A minibinder against a bacterial DUF4833 protein

The target is a bacterial DUF4833 domain-containing protein, possibly just one domain of it.

Target sequence: MTISRRGLIAATGLLVPASPSIAQDRLPPVSIRRSELTVSRSLAVARPDLPVPSDRGMLFYVQHAINKNVLVYAARQRPDGGLDPQAPVEVFWRRYDDDNGRRRELSFFERVFAFGVSARSIAPSRYSARIAGYRERDAVIEVGSDGKPRALMTSGQRTFRVVYAYAQAEDRRFIPKIHYIDIHGIDVASGEAVRERVRLDM

The site combines a hydrophobic helical patch with a loop where exposed hydrophobic side chains sit among basic ones. The binder is a helical protein of 76 residues, so any higher residue number belongs to the target.

Starting binder: MREEIERVLARAREVLERYNRQRRGRGDNEAYNFIKKFYRELADGADDDDVDDEELRDAVRFMRRIIRYMEREMER

Backbone model:
């Protein structure tokens, strides 16, 4: 039952629980997030040495600088192709670094504080997904006309289909440090590649 | 920093003890086991000369988040 936490508590430097009801002077200030959007003709591949998963229903994956393990966010589809309303999105590891790429479930704390995902219906066949460690930004989950699921995010005036993210992180004695997260996608209106760099309080 | 670390460790111990009492006979709990392990790691490593103050502050902040989570769970 208990899953060991060996250097994989990602995003912990800025992981603050949802709006704590505690007195303000008992928590440090919430870090201010800044982001920059870059547009290009093709999707950037900053780390071609890192594995890319091929799971069925994959919405996007998350790579990071610490090791080769990759998070997969995938749609759960019913036989008719629609999203499972009880759990339209799931998340799991592909452990390329230490388990030959096998699927591993998240630990309790990874699920609650970092990578876990919840979803709520916002329209027929559309869901808003929230990642536990990145609560400032929801993604819209839907199935496209081609029958393929996709995750959409909006930055400024642009809506893009998320393809993957890269976390520039470093391992430390107690908790990893995350310097920034690059979110890579395709602008749904223009077809251009976008990269949004989210800098945590640095 | 030393006083803040000592305060958060004392708080974590109180929460662990209270949680353990409330849970008598239930066996393993992932949250309890994680907090107990993280408490020990921070207590053992807080005096390490190789750990800078930024990492210690981040660890204290994280411990506070865990403590708050556990307190909310115990009040349900």
């Amino acid at each position: 039952m208990t899953i060991s936490r060996r250097g994989l508590i990602a995003a912990t430097g800025l992981l603050v629980p949802a709006s704590p009801s505690i007195a303000q002077d008992r928590l440090p200030p919430v870090s201010i997030r800044r982001s920059e959007l870059t547009v290009s003709r093709s999707l950037a591949v900053a780390r071609p040495d890192l594995p890319v998963p091929s799971d069925r229903g994959m919405l996007f994956y998350v790579q990071h600088a610490i090791n080769k393990n990759v998070l997969v966010y995938a749609a759960r589809q019913r036989p008719d192709g629609g999203l499972d309303p009880q759990a339209p999105v799931e998340v799991f590891w592909r452990r390329y670094d230490d388990d030959n790429g096998r699927r591993r479930e998240l630990s309790f704390f990874e699920r609650v504080f970092a990578f876990g995902v919840s979803a709520r219906s916002i329209a027929p066949s559309r869901y808003s997904a929230r990642i536990a460690g990145y609560r400032e930004r929801d993604a819209v989950i839907e199935v496209g006309s081609d029958g393929k699921p996709r995750a959409l995010m909006t930055s400024g005036q642009r809506t893009f289909r998320v393809v993957y993210a890269y976390a520039q992180a470093e391992d430390r004695r107690f908790i990893p440090k995350i310097h920034y997260i690059d979110i890579h996608g395709i602008d749904v209106a223009s077809g251009e590649a976008v990269r949004e760099r989210v800098r945590l309080d640095m | 920093m030393r006083e803040e670390i000592e305060r958060v460790l004392a708080r974590a111990r109180e929460v662990l003890e209270r949680y353990n009492r409330q849970r008598r006979g239930r066996g393993d709990n992932e949250a309890y086991n994680f907090i107990k392990k993280f408490y020990r790691e921070l207590a053992d490593g807080a005096d390490d000369d190789d750990v800078d103050d930024e990492e210690l502050r981040d660890a204290v902040r994280f411990m506070r988040r865990i403590i708050r989570y556990m307190e909310r769970e115990m009040e349900r």

Initially, the binder's second and third helices meet the target's patch at Phe108, Phe109, Val112 and Phe113. Together with their connecting loop, they also engage the target's Arg172, Arg173, Phe174, Ile175 and Lys177. Every structure and outcome here is a prediction, not an experimental result. Each variant is made from, and compared with, the best design so far, the incumbent.

The first variant changes asparagine 33 to histidine and aspartate 58 to leucine. Its predicted affinity is lower than the starting design's. Binder position 33 makes no steady contact either way. On the third helix, Leu58 reaches target Ile175 and Met202 but gives up a salt bridge to Arg172, probably a poor trade beside a basic loop.

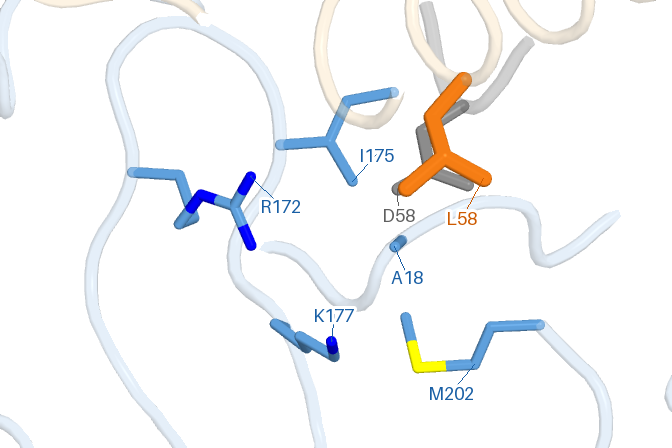
Aspartate 58 to leucine near target Arg172, Ile175 and Met202, with the old side chain gray, the new one orange and target residues blue. These views use one predicted model apiece and draw its polar contacts as dashes; a bond that most other predictions lack is treated as absent in the text.

Next come alanine 31 to methionine, phenylalanine 38 to isoleucine and arginine 68 to isoleucine. The takeaway is that predicted binding deteriorates. The binder's Met31 still meets Phe108, and its Arg68 had only grazed the target. The likeliest cost is on the second helix, where the smaller Ile38 no longer reaches Phe174 and Ile175.

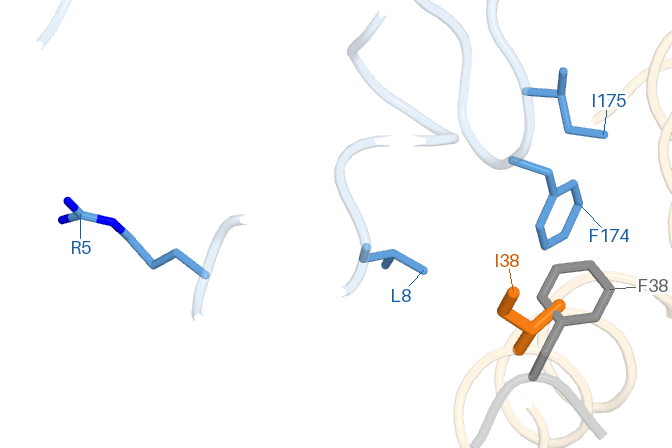
Phenylalanine 38 to isoleucine, with target Phe174 and Ile175.

For phenylalanine 38 to tyrosine with arginine 61 to glutamine, the model expects binding to hold about level. The binder's Tyr38 leaves Phe174 and Ile175 for target Ile9, while its Gln61 finds target Ile22. New packing may offset the old, and a tie leaves the incumbent in place.

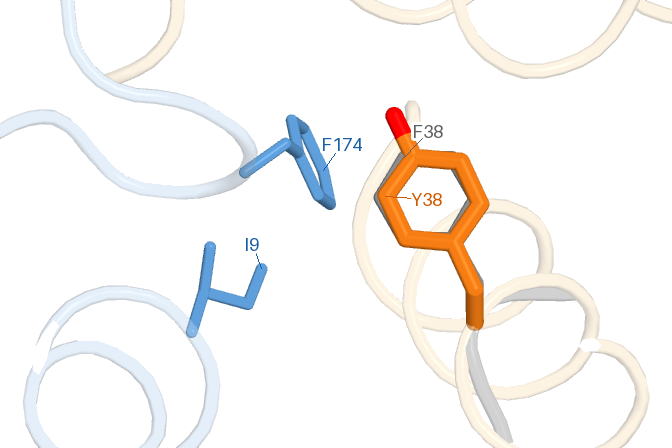
Phenylalanine 38 to tyrosine, overlaid on the new pose, with target Ile9 and Phe174.

Per the model, changing glutamate 54 to tyrosine and arginine 68 to isoleucine moves binding downward. Neither new side chain holds a contact. The binder's Glu54 salt bridge to Lys177 disappears, and in the shifted pose its Glu55 loses a hydrogen bond to Phe174. The acid at 54 may help align the third helix.

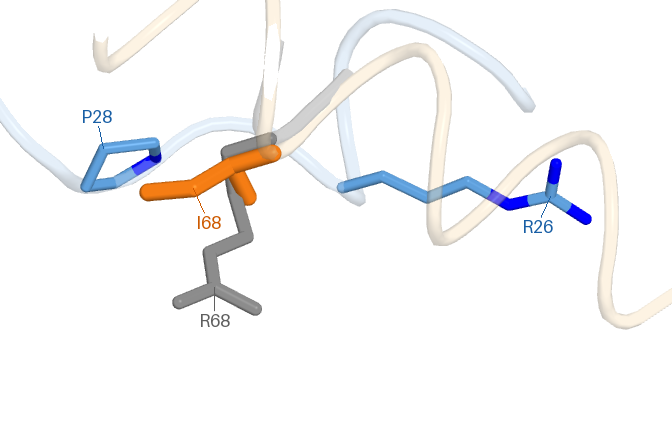
Arginine 68 to isoleucine, overlaid on the new pose, with target Arg26 and Pro28.

Changing alanine 59 to isoleucine and arginine 68 to methionine makes for an essentially unchanged binder in the prediction. The binder's Ile59 adds Ile175 to its Phe174 contact without evident net benefit. Its Met68 makes no steady contact, suggesting that the arginine there is dispensable.

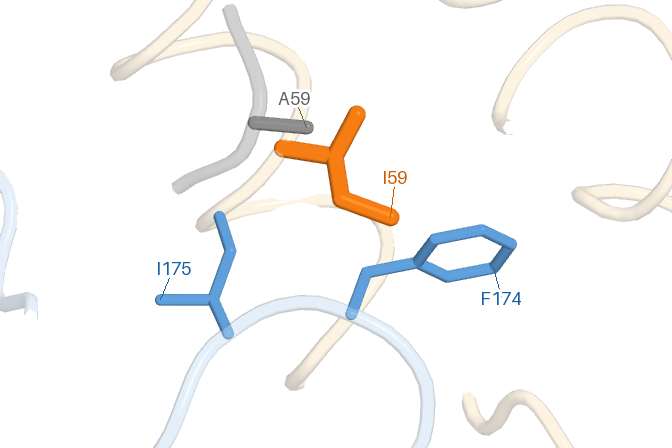
Alanine 59 to isoleucine, with target Phe174 and Ile175.

With phenylalanine 38 to valine, aspartate 58 to serine and arginine 72 to histidine, computed affinity is far below the incumbent's. The binder's Val38 loses the ring's packing and its Ser58 loses the Arg172 salt bridge, whereas position 72 was only marginally involved. Releasing two holds on the same target loop plausibly explains the large drop.

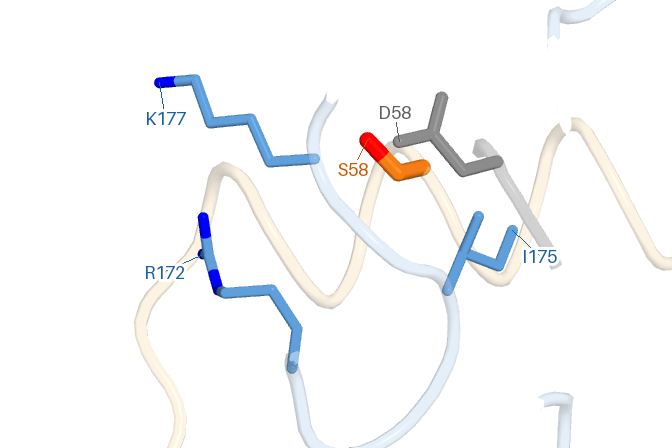
Aspartate 58 to serine, with target Arg172, Ile175 and Lys177.

The takeaway for glutamate 55 to tyrosine with tyrosine 69 to histidine is that modelled binding deteriorates sharply. No reliable pose emerges, so the new contacts cannot be read. In the incumbent, Glu55 hydrogen-bonds to the backbone of Arg173 and Phe174, and Tyr69 covers Phe108, Val112 and Phe113, so both ends of the interface may suffer.

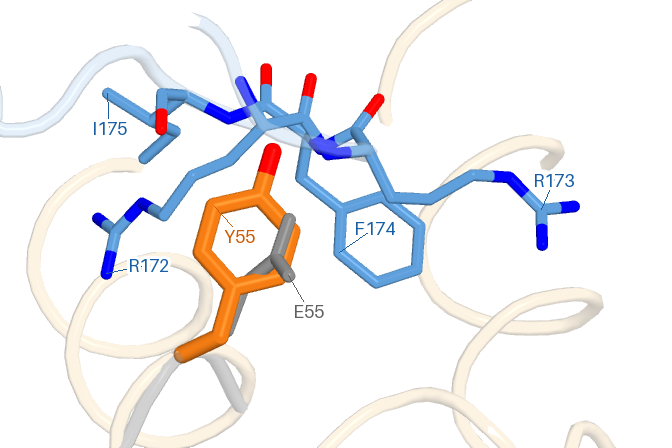
Glutamate 55 to tyrosine, placed on the earlier pose, with target Arg172 through Ile175.

For phenylalanine 38 to lysine, leucine 42 to aspartate and arginine 64 to tyrosine, the model expects binding to fall steeply. Again the binder's placement is uncertain. Its Arg64 had no steady partner, but Phe38 and Leu42 both lay against target Phe174, and charged groups are presumably poor substitutes for that hydrophobic cover.

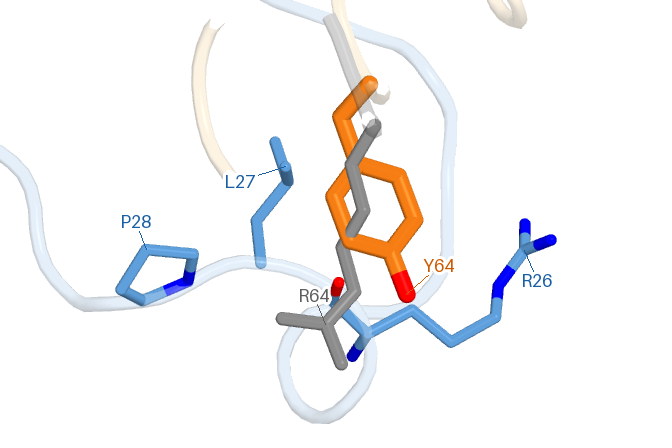
Arginine 64 to tyrosine, placed on the earlier pose, with target Arg26, Leu27 and Pro28.

After aspartate 48 to tryptophan and arginine 61 to methionine, modelled binding moves far downward. The binder's loop loses the salt bridge from Asp48 to Arg173, and neither new side chain finds a partner. Its neighbouring Asp47 takes over that bridge, however, so the contacts do not explain so large a loss.

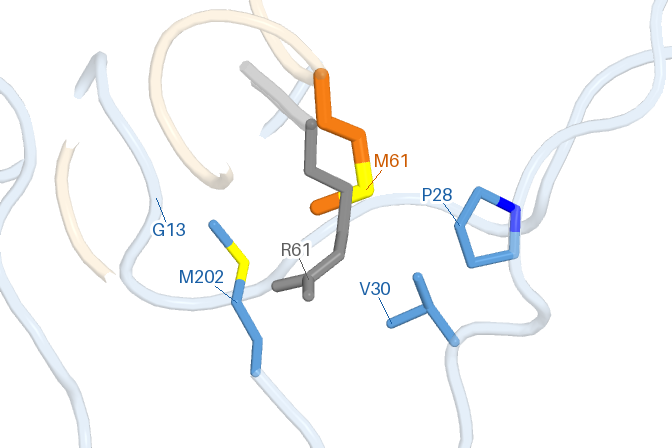
Arginine 61 to methionine, with target Pro28, Val30 and Met202.

Changing alanine 31 to methionine, phenylalanine 34 to tyrosine and glutamate 55 to tyrosine makes for a much worse predicted binder. There is no trustworthy pose to inspect. Binder positions 31 and 34 had rested on Phe108 and Phe109, but suspicion falls on Tyr55, now shared by two variants that fail to settle.

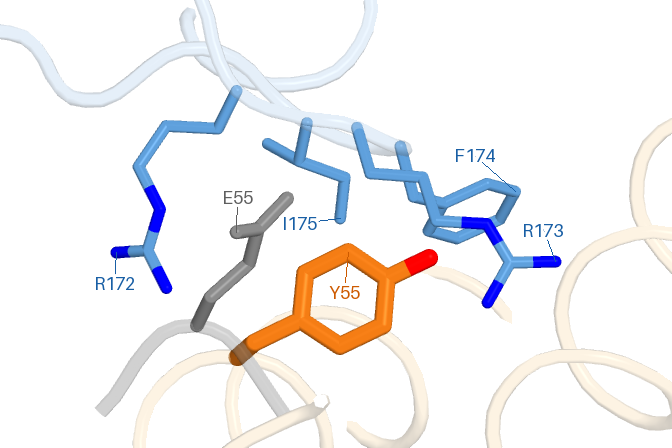
Glutamate 55 to tyrosine, with target Arg172 through Ile175.

With arginine 61 to serine, phenylalanine 62 to glycine and arginine 72 to isoleucine, predicted affinity is about the same as the incumbent's. Removing the binder's ring at 62 leaves only a slight touch on Ile175. In possible compensation, its Ile72 meets target Arg26 and its Ile66 settles against Phe113.

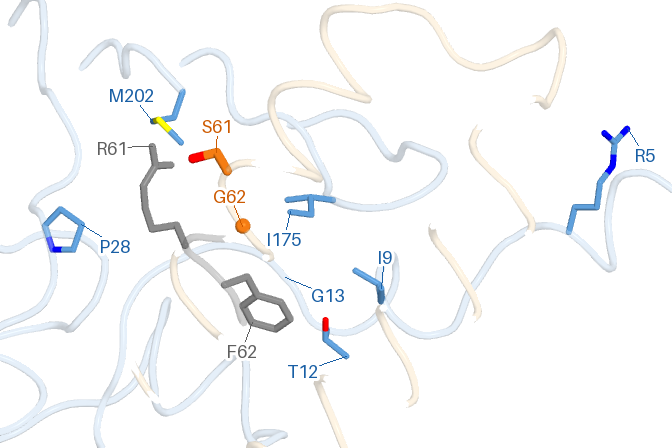
Phenylalanine 62 to glycine and arginine 61 to serine, with target Pro28, Ile175 and Met202.

For glutamate 41 to aspartate with glutamate 55 to aspartate, the takeaway is that predicted binding improves. The binder's Asp55 keeps the hydrogen bonds to the target backbone, adds one to Ile175 and forms a salt bridge with Arg172. As the pose shifts, binder Glu54 also pairs with Arg172 and Leu56 meets Phe174. The shorter acid may draw the helix closer to the loop. Binder Asp41 only brushes the target, though its contribution cannot be separated. Both changes pass into the new incumbent.

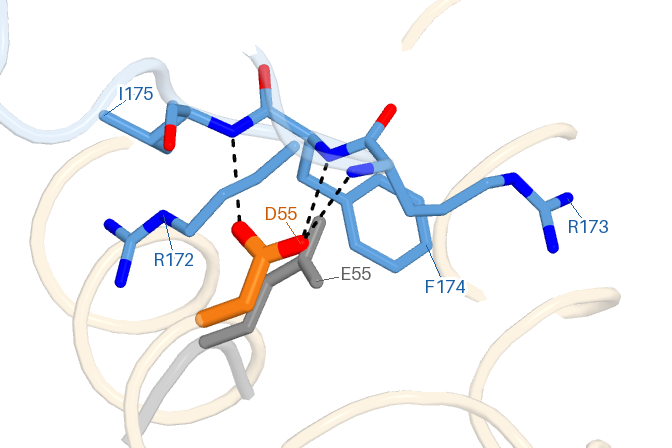
Glutamate 55 to aspartate, overlaid on the new pose, with target Arg172 through Ile175.

For glutamate 54 to glutamine with tyrosine 69 to arginine, the model expects binding to fall. The binder's neutral Gln54 loses the bridges to Arg172 and Lys177, and Asp55 loses its bonds to the target backbone. Its Arg69 keeps Val112 and Phe113 but releases Phe108. Either change could be responsible.

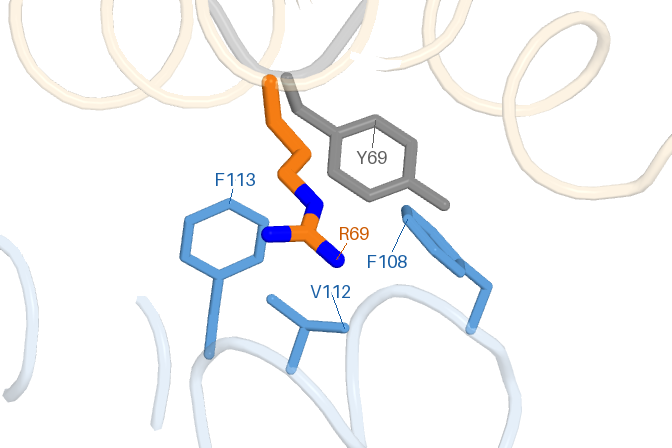
Tyrosine 69 to arginine, overlaid on the new pose, with target Phe108, Val112 and Phe113.

Per the model, lysine 37 to alanine, alanine 59 to glycine and glutamate 73 to asparagine move binding neither clearly up nor down. Binder positions 37 and 73 remain peripheral, and Gly59 scarcely reaches Phe174. Its Asp55 loses some backbone hydrogen bonds, perhaps balanced by Phe38 returning to Phe174 and Ile175.

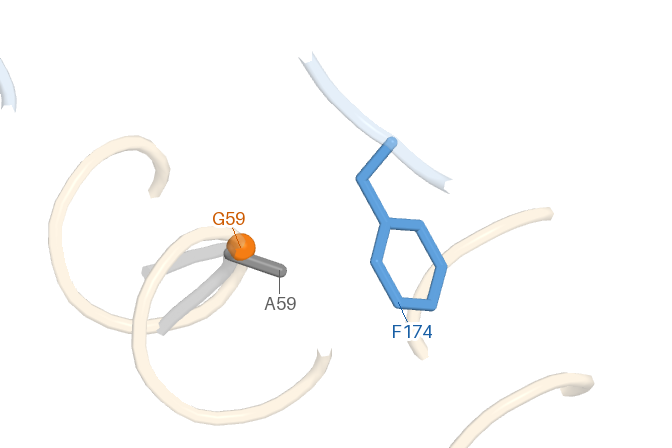
Alanine 59 to glycine, overlaid on the new pose, with target Phe174.

With lysine 37 to phenylalanine and aspartate 55 to tryptophan, computed affinity is far lower than the incumbent's. The binder's Phe37 picks up target Leu8, and its Trp55 still lies along the target loop, but without the salt bridge or backbone hydrogen bonds. Binder Glu54 also loses Arg172. Packing apparently cannot replace a carboxylate here.

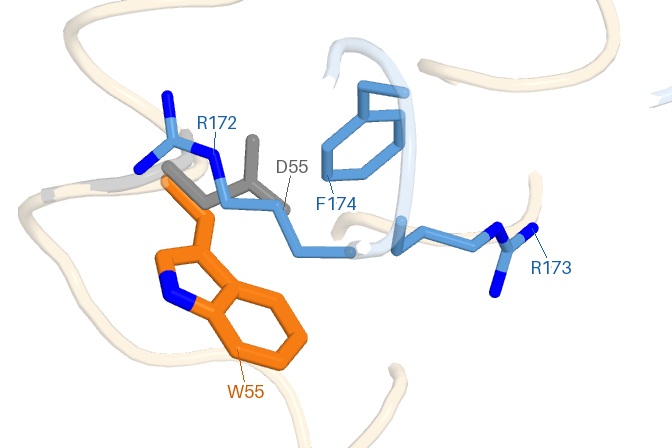
Aspartate 55 to tryptophan, overlaid on the new pose, with target Arg172, Arg173 and Phe174.

Next are leucine 16 to methionine, arginine 61 to alanine and phenylalanine 62 to tyrosine. The upshot is that predicted binding improves. Binder positions 16 and 61 have no steady contact before or after. Its Tyr62 gives up Phe109, keeps Phe113 and Ile175, and adds packing against target Arg26 and Pro28 and a hydrogen bond to the backbone of target Asp25. The binder's Phe34, Phe38 and Asp41 engage that same stretch. The new hydroxyl probably helps recruit this additional target loop, although no variant isolates it. All three changes are carried forward.

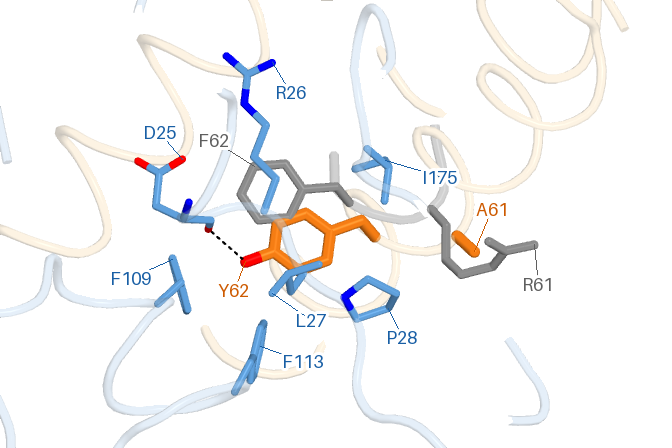
Phenylalanine 62 to tyrosine and arginine 61 to alanine, with target Asp25, Arg26, Pro28, Phe113 and Ile175.

For glycine 45 to serine with aspartate 58 to tyrosine, the model expects binding to fall sharply. The binder's Ser45 gains a hydrogen bond to Arg173, but its Tyr58 trades the Arg172 salt bridge for Met202, and its Phe34 and Phe38 leave target Asp25 and Arg26. This echoes earlier replacements at 58, though losing the glycine could also matter.

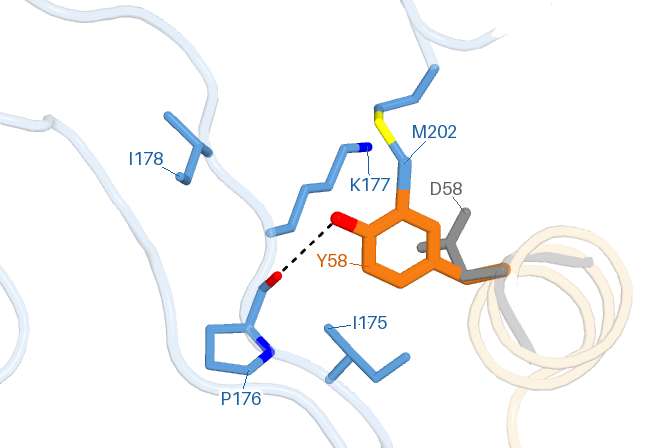
Aspartate 58 to tyrosine, overlaid on the new pose, with target Ile175, Lys177 and Met202.

Changing phenylalanine 34 to arginine and alanine 59 to tryptophan makes for a far worse binder in the model. The binder's Arg34 meets Phe108 in place of target Asp25 and Phe109, and its Glu30 loses Phe108 and Arg111. Binder Trp59 finds no partner beyond Phe174. Charge at the hydrophobic patch, excess bulk at the loop, or both may displace the binder.

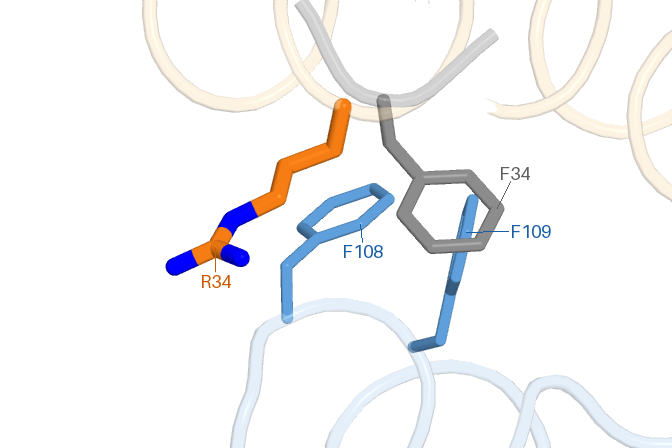
Phenylalanine 34 to arginine, overlaid on the new pose, with target Phe108 and Phe109.

The best design overall carries Met16, Asp41, Asp55, Ala61 and Tyr62. It is predicted to bind far better than the start, with a confidently modelled interface.

Final binder: MREEIERVLARAREVMERYNRQRRGRGDNEAYNFIKKFYRDLADGADDDDVDDEDLRDAVAYMRRIIRYMEREMER

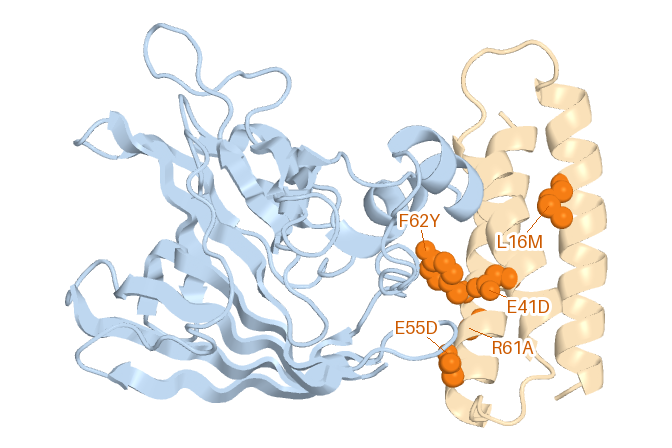
The final complex, with the target pale blue, the binder pale orange and side chains that differ from the start as orange spheres.

The predictions favor acids facing the target's basic residues. On the binder, that means a short carboxylate at 55 to engage Arg172 and the loop backbone, flanked by Glu54 and Asp58, with Asp41 bridging target Arg26 and Arg173. Around target Phe174, the favored binder supplies hydrophobic Leu42, Val51, Leu56 and Ala59, with glycine or isoleucine tolerated at 59.

They also favor aromatic binder residues: Phe34 and Tyr69 on the helical patch, a ring at 38, and a tyrosine at 62 that can both pack and hydrogen-bond. Because the changes came in groups, these preferences are inferences. On that evidence, avoid replacing the acids at 48, 54, 55 or 58 with neutral side chains, shrinking 38 to an aliphatic residue, or putting charge at 34, 38, 42 or 69.